Researcher: The target is the large ribosomal subunit protein eL22, and the binder is a nanobody. These are the sequences, with residues numbered sequentially along each chain.
Target: MAPRVPRGKKLVQNFNIDISDPAGDKIIDPAAFEKFLHDRIKVQGQTGNLGDVVTITRNGTDSIAVATKGPFSKRYLKYLSKKFLKKNKVREYLRVIAVNKNTYKLKYFNISNQEEEAEE
Starting binder: EVQLQASGGGLVQPGGSLRLSCAASGITFSTYFVSWYRQAPGKQREVVATIFRSGTLAYQDSVEGRFTISRDMAKNTVYLQMNSLKPEDTAVYFCNAQRAAYDDAEYWGQGTQVTVSS

Computed backbone of the complex, before any changes:
Amino acid sequence: MAPRVPRGKKLVQNFNIDISDPAGDKIIDPAAFEKFLHDRIKVQGQTGNLGDVVTITRNGTDSIAVATKGPFSKRYLKYLSKKFLKKNKVREYLRVIAVNKNTYKLKYFNISNQEEEAEE
Amino acid sequence: EVQLQASGGGLVQPGGSLRLSCAASGITFSTYFVSWYRQAPGKQREVVATIFRSGTLAYQDSVEGRFTISRDMAKNTVYLQMNSLKPEDTAVYFCNAQRAAYDDAEYWGQGTQVTVSS
């Protein structure tokens, strides 16, 4: 259970996944990533049925926006993003990096795979 | 119609250098990402270096600092400069061009043998 909703407020969160670099290089298919997230995000334990609780939109080839009503974990998006990269066999090239409080970016994994954050 | 011509392999002593070339016809590398793969006897083919459409580079850890991938758009050619060669670099090297990682437009060059032995 994510943070408690303050009395008298709705918890609305707007997350963004910046895919501009790999999408521009044709390494990531934005439509496939959007569909993967739509199909894999669980709401009340069920996948594939987001209702109006989670809305996923694609902003061209630049980003995927995930708007949520109620508790939702940013790290859950990181987890799913990493799974997508593995499924599409591009995980060796890309890391999922937090850019700010609500945004991840898919960044190229250069020269050394020994970075600050090991993926295990 | 589409052809990738890989060349530049040979026999070299440990510590030596070779430069592989992959010249393309039928496609323009500007809309493709190009990788060098290698396959040693009894091993699976593995990616060694990639140059993406944007010019971003990626290297396998075992060759980082020793190998440099580059491209010459005027000659429609991609190179792999291999320095400080080791016996474990012995393999058949292949160039590969793909329009997208999720697309069927994929082309392979013929292999060129690199042998590092004293």
How does the starting design sit?

Modeller: All three of its CDR loops take part. The target offers a loop around K26, I27, I28 and D29, with D25 just before it, plus Y93 and Y108. In CDR1, the binder's F33 packs against I27. In CDR2, F52 lies against D25, I27, Y93 and Y108, T50 hydrogen-bonds to Y93, and S54 hydrogen-bonds to D25 through both backbone and side chain. R53 sits near K26, which carries the same charge. In CDR3, A100 touches K26, A101 pairs backbone to backbone with K26 and rests on I27, and Y102 covers K26 through D29. All of this, and every verdict on binding below, is computed from predicted structures; nothing has been measured.

Researcher: The first candidate is S54N/Y102L. S54 holds D25, and Y102 covers K26, I27, I28 and D29. Does the S54N/Y102L variant still hold onto the target as well as before?

Modeller: No, it is predicted to hold on far less well, so the starting design remains the best design so far. The model can't place either new residue reliably against the target. L102 has lost the aromatic ring and hydroxyl of tyrosine, which may matter, but the two substitutions came together and the blame can't be divided.

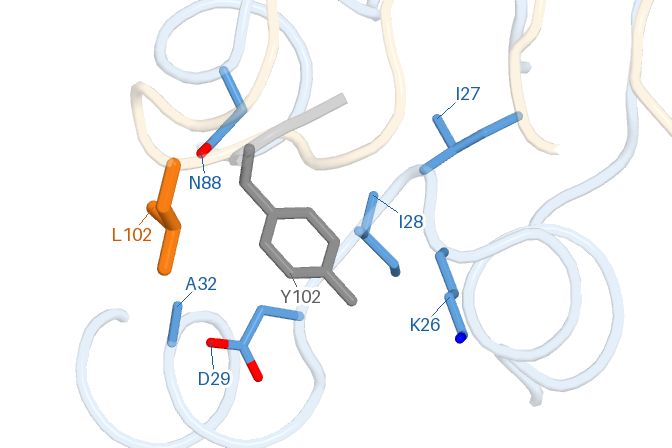
Y102L beside the target's K26, I27, I28 and D29, with the old side chain in gray, the new one in orange and the target's residues in blue. Only one of the repeated predictions is pictured each time, with dashes for its possible hydrogen bonds; the discussion ignores those that don't recur across predictions.

Researcher: Next is A101N, from the same parent. A101 is the small CDR3 residue that pairs with K26's backbone and rests on I27. Does A101N hurt or help binding to the target?

Modeller: It hurts, and the predicted loss is large. No trustworthy placement of N101 emerges. Asparagine is bulkier and more polar than alanine, so it is probably a poor fit beside the greasy I27. The starting design stays in place.

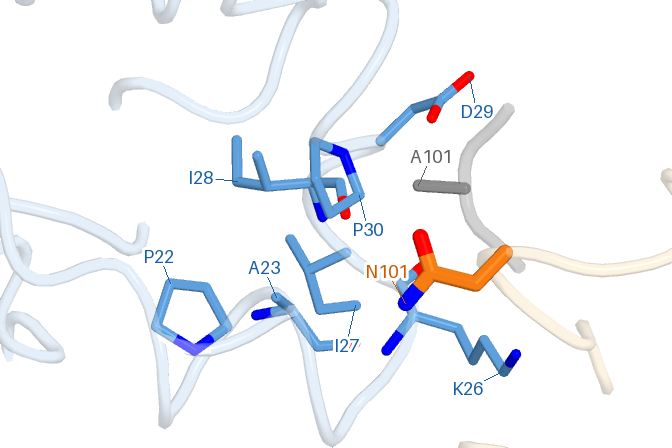
A101N, laid onto the earlier design's pose, near the target's K26 and I27.

Researcher: Then R53F/S54E in CDR2. R53 packs on D25 and K26 despite sharing K26's charge, and S54 hydrogen-bonds to D25. Does the binder bind better with this pair?

Modeller: No, much worse by prediction, and the parent is kept. The modelled interface is no longer dependable at either position. E54 would put a negative charge where S54 met the negative D25, a likely source of repulsion, though F53 may share the fault.

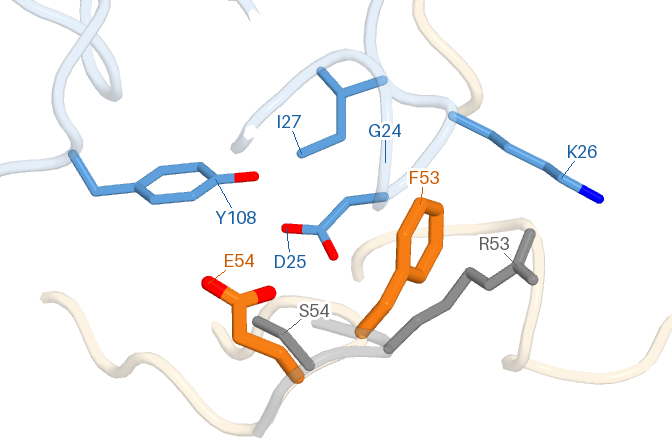
R53F and S54E near the target's D25 and K26.

Researcher: What consequence does F52L/Y102F have? F52 touches D25, I27, Y93 and Y108, while Y102 covers K26 to D29.

Modeller: Binding is expected to become far weaker, and the starting design still leads. Neither L52 nor F102 gets a pose that can be relied on. One substitution removes an aromatic ring and the other only a hydroxyl, but this candidate can't say which matters more.

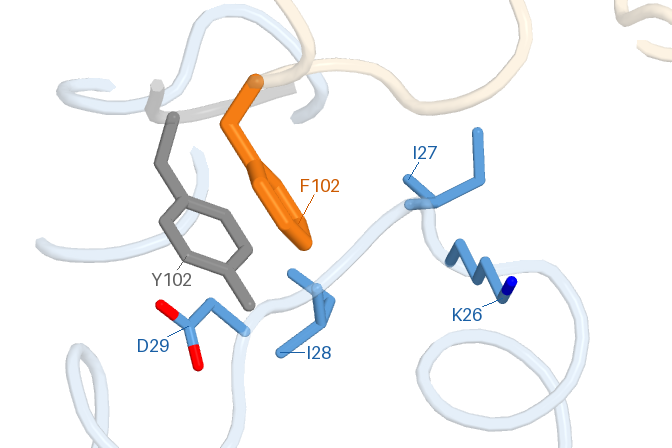
Y102F beside the target's K26, I27, I28 and D29.

Researcher: A58T moves to the far end of CDR2, where A58 only grazes Y93. True or false: compared with the best design so far, A58T changes binding very little?

Modeller: True, according to the prediction; the two rank about level, and the starting design is retained. T58 reaches more of the target, skimming Y93, F109, N110 and I111, but every touch is slight. Threonine is still small and partly polar, which may be why it gains little from these neighbours.

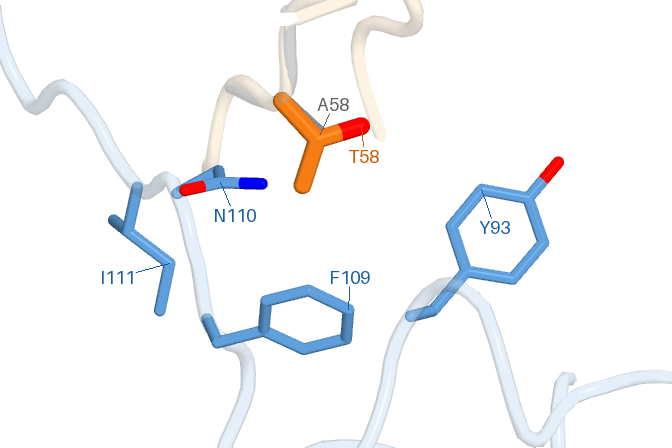
A58T near the target's Y93, F109, N110 and I111, with the old binder laid onto the new pose.

Researcher: F52L now comes alone, so F52's contacts with D25, I27, Y93 and Y108 are tested without a change at 102. Does it weaken or strengthen the grip?

Modeller: It weakens it, by a large predicted margin, and the parent is unchanged. The model loses confidence in how L52 meets the target. Leucine is greasy too, so greasiness alone seems not to be enough; the flat aromatic ring probably matters beside Y93 and Y108. This also means F52L could account for the earlier F52L/Y102F result without any help from Y102F.

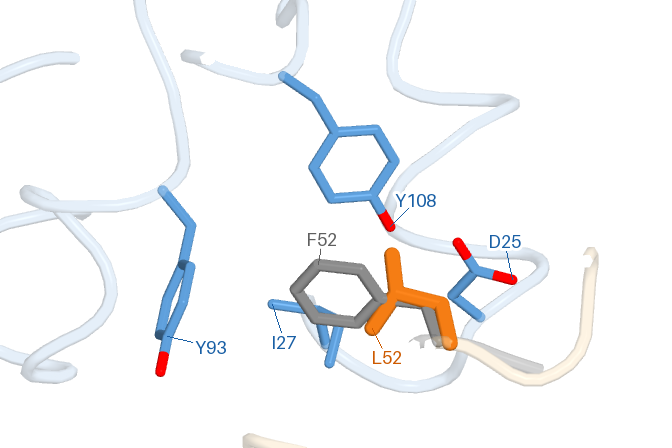
F52L, laid onto the earlier design's pose, near the target's D25, I27, Y93 and Y108.

Researcher: F33N/Y102S changes CDR1 and CDR3 together. F33 packs on I27, and Y102 on K26, I27, I28 and D29. Does this variant hold on as well as before?

Modeller: No, the modelled hold is far poorer, and the starting design stays. Neither replacement is placed with any certainty. Both swap a large aromatic side chain for a smaller polar one, which likely gives up cover over I27, but their shares can't be separated.

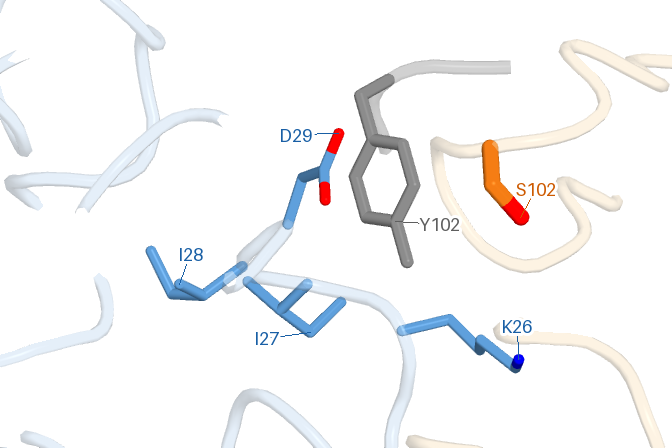
Y102S, laid onto the earlier design's pose, near the target's K26, I27, I28 and D29.

Researcher: T50V/L57W is also in CDR2. T50 packs on Y93 and hydrogen-bonds to it, while L57 has no steady contact with the target. Does the pair hurt or help?

Modeller: It hurts, plainly though not drastically, in the predicted ranking, so the parent is kept. V50 still packs on Y93 but can't make the hydrogen bond through its side chain, and W57 finds no steady contact either. The missing hydrogen bond is a reasonable suspect, but W57 isn't cleared.

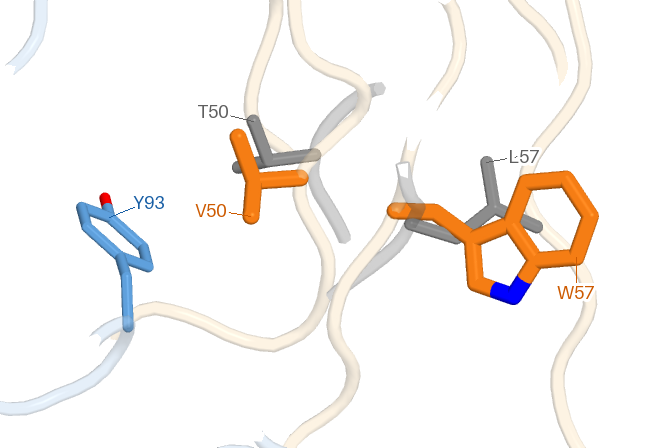
T50V and L57W, with the target's Y93.

Researcher: F33M tests CDR1 alone, at the residue that packs on I27. Does the binder bind better with it?

Modeller: No, it is predicted to bind worse, a plain loss, and the starting design holds its place. M33 only just reaches I27. Methionine is greasy but has no ring, so it probably covers I27 less fully than phenylalanine.

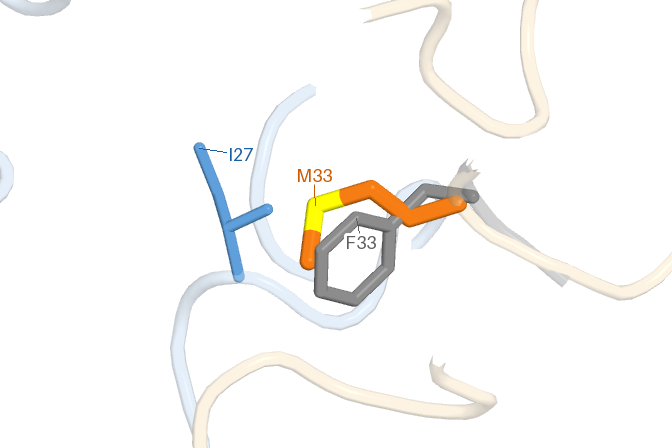
F33M near the target's I27, with the old binder laid onto the new pose.

Researcher: And Y102N, a single substitution at the tyrosine that covers K26, I27, I28 and D29? What consequence does it have?

Modeller: Binding becomes much weaker in the prediction, and the parent doesn't change. N102 has no credible resting place on the target. Asparagine is polar but smaller and lacks the ring, so it likely can't cover the same stretch. Here no second substitution clouds the result.

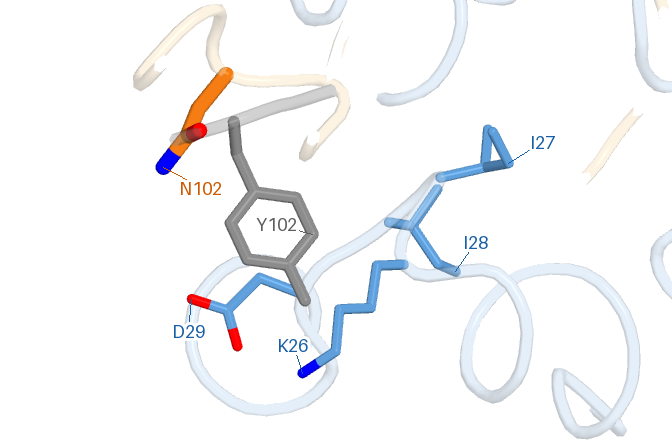
Y102N beside the target's K26, I27, I28 and D29.

Researcher: A58I returns to the position where alanine only grazes Y93. True or false: it changes binding very little?

Modeller: False; binding is predicted to improve, and A58I becomes the best design so far. I58 packs on Y93, Y108 and I111. Nearby, the binder's Y59 gains a backbone hydrogen bond to N110, and S62 gains a hydrogen bond to N113. Isoleucine is larger and greasier than alanine or threonine, which probably suits this patch better.

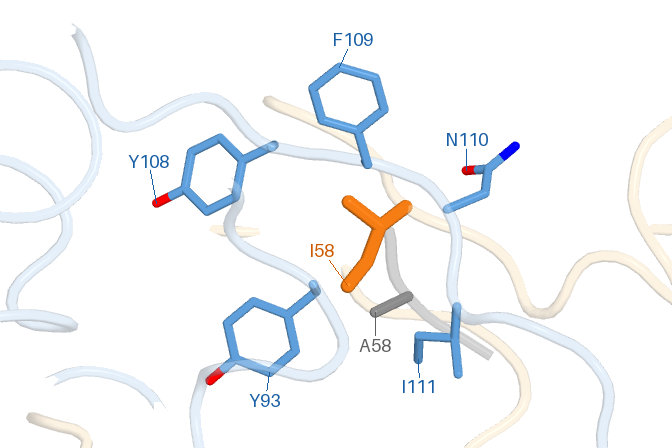
A58I near the target's Y93, Y108 and I111.

Researcher: Building on A58I, the next candidate is T31D/A100S. T31, in CDR1, has no steady contact, and A100, in CDR3, packs on K26. Does the pair weaken or strengthen the grip?

Modeller: It strengthens it, by prediction, so both substitutions are carried forward with I58. The contacts don't show why: D31 still has no steady partner, and S100 packs on K26 just as A100 did. Credit can't be assigned to either one.

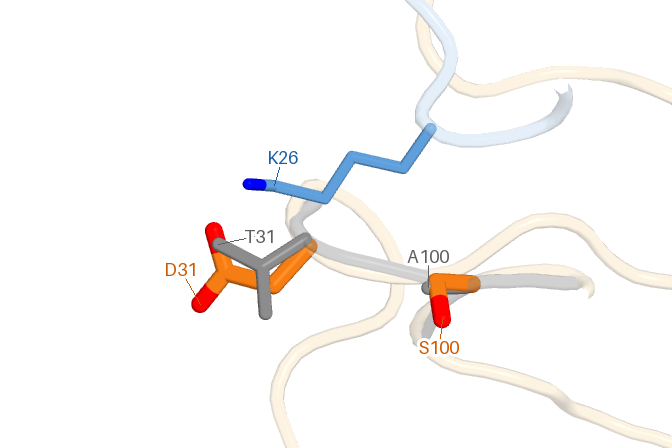
T31D and A100S, with the target's K26.

Researcher: I58A/S100A puts alanine back at both positions while keeping D31. I58 packs on Y93, Y108 and I111, and S100 on K26. Does it hold on as well?

Modeller: No, the predicted hold is far poorer, and the parent with I58, D31 and S100 stays. A58 keeps only I111, while A100 still packs on K26. The smaller side chain at 58 gives up visible contact, so it is the likelier cause, though S100A can't be excluded.

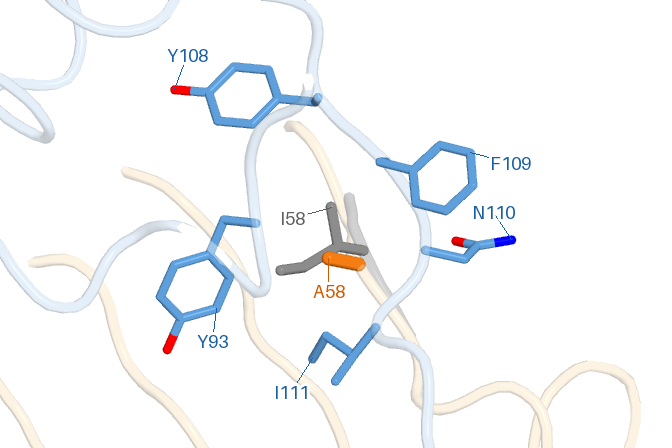
I58A near the target's Y93, Y108 and I111.

Researcher: F52G/I58T changes two CDR2 residues that share Y93 and Y108; F52 also touches D25 and I27, and I58 touches I111. Hurt or help?

Modeller: It hurts, with a large predicted drop, and the best design so far is unchanged. The model offers no firm position for G52 or T58. Glycine has no side chain to replace the ring, which probably costs much of the cover, but T58 may add to the loss.

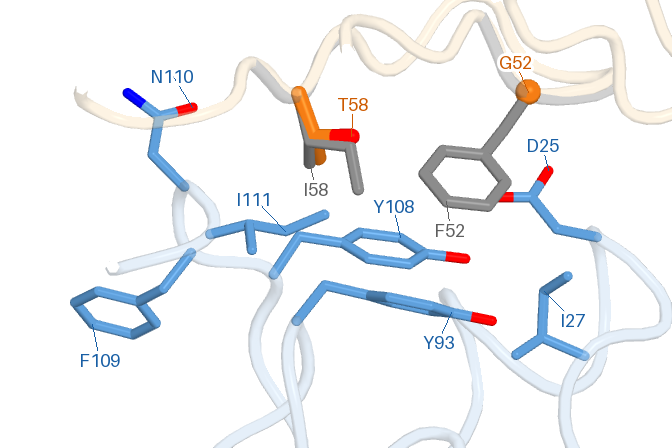
F52G and I58T, laid onto the earlier design's pose, near the target's D25, I27, Y93, Y108 and I111.

Researcher: I58R puts a long, charged side chain where isoleucine packs on Y93, Y108 and I111. Does the binder bind better?

Modeller: No, far worse in the prediction, and I58 is kept. R58 does find partners: it hydrogen-bonds to the backbone of Y108 and F109 and packs on Y108, F109 and I111. But its contact with Y93 goes, as does the backbone pairing between the binder's D61 and I111. A charged group is probably a poor match for this largely greasy patch, even with new hydrogen bonds.

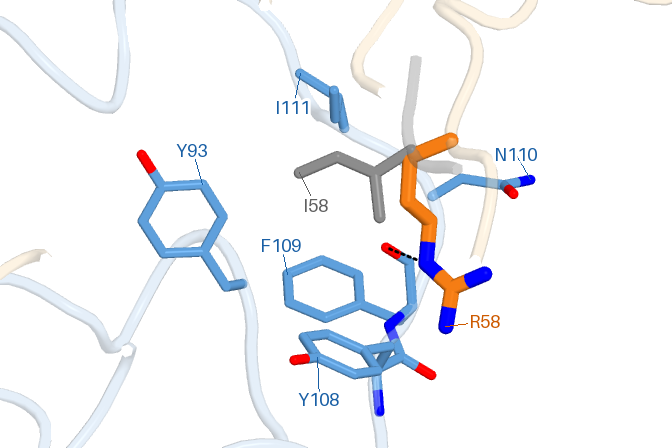
I58R near the target's Y93, Y108, F109 and I111.

Researcher: S54R/Y102E places opposite charges near D25 and K26. S54 hydrogen-bonds to D25, and Y102 covers K26 to D29. What consequence does it have?

Modeller: Binding is predicted to become far weaker, so the parent stands. R54 forms salt bridges with D21 and D25, and its backbone still bonds to D25. T50 gains packing on Y93, and A101 on I28. E102, however, only brushes K26. Losing the broad cover of Y102 probably outweighs the new salt bridges, though R54's own effect isn't isolated.

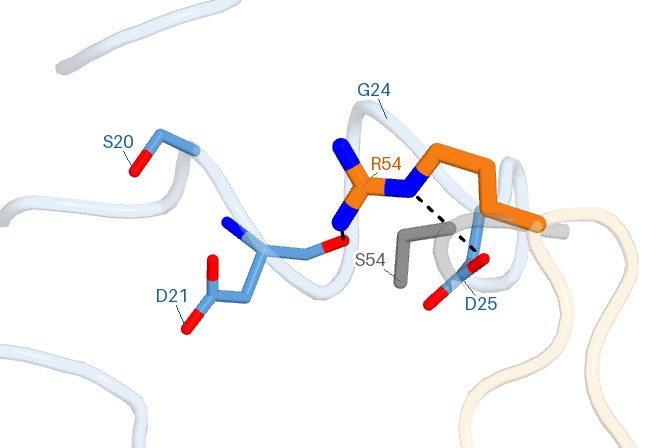
S54R near the target's D21, G24 and D25.

Researcher: With every candidate now judged, which design leads?

Modeller: The one carrying A58I, T31D and A100S, predicted to bind far better than the start.
Final binder: EVQLQASGGGLVQPGGSLRLSCAASGITFSDYFVSWYRQAPGKQREVVATIFRSGTLIYQDSVEGRFTISRDMAKNTVYLQMNSLKPEDTAVYFCNAQRSAYDDAEYWGQGTQVTVSS

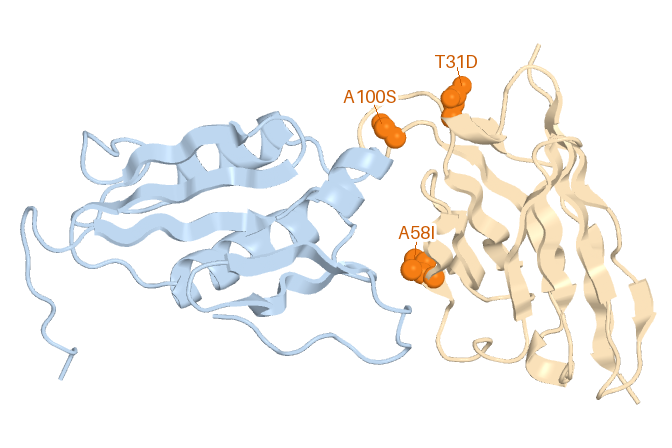
The whole final complex, with the target in pale blue, the binder in pale orange and the side chains that differ from the start as orange spheres.

Researcher: So what does this target want from a binder?

Modeller: The predictions favor aromatic cover over the loop from K26 to D29 and its neighbours. At 52, phenylalanine is the clearest need, since leucine alone costs a great deal. At 102, tyrosine is favored: asparagine alone fails badly, while leucine, phenylalanine, serine and glutamate were tried only alongside other changes. At 33, phenylalanine is preferred to methionine.

Position 101 favors a small residue that keeps the backbone pairing with K26; asparagine did badly there. Serine at 54 looks worth keeping for its bonds to D25, but asparagine, glutamate and arginine each came with a partner, so that is less certain. The same doubt covers threonine at 50.

At 58, a mid-sized greasy side chain suits Y93, Y108 and I111. Isoleucine helped, threonine matched alanine in the starting design, and arginine was a poor choice despite its hydrogen bonds. D31 and S100 are favored only as a pair, for reasons the contacts don't reveal.

The main things to avoid are trading the aromatic residues for smaller or polar ones, and counting new hydrogen bonds or salt bridges as gains without checking what cover they cost.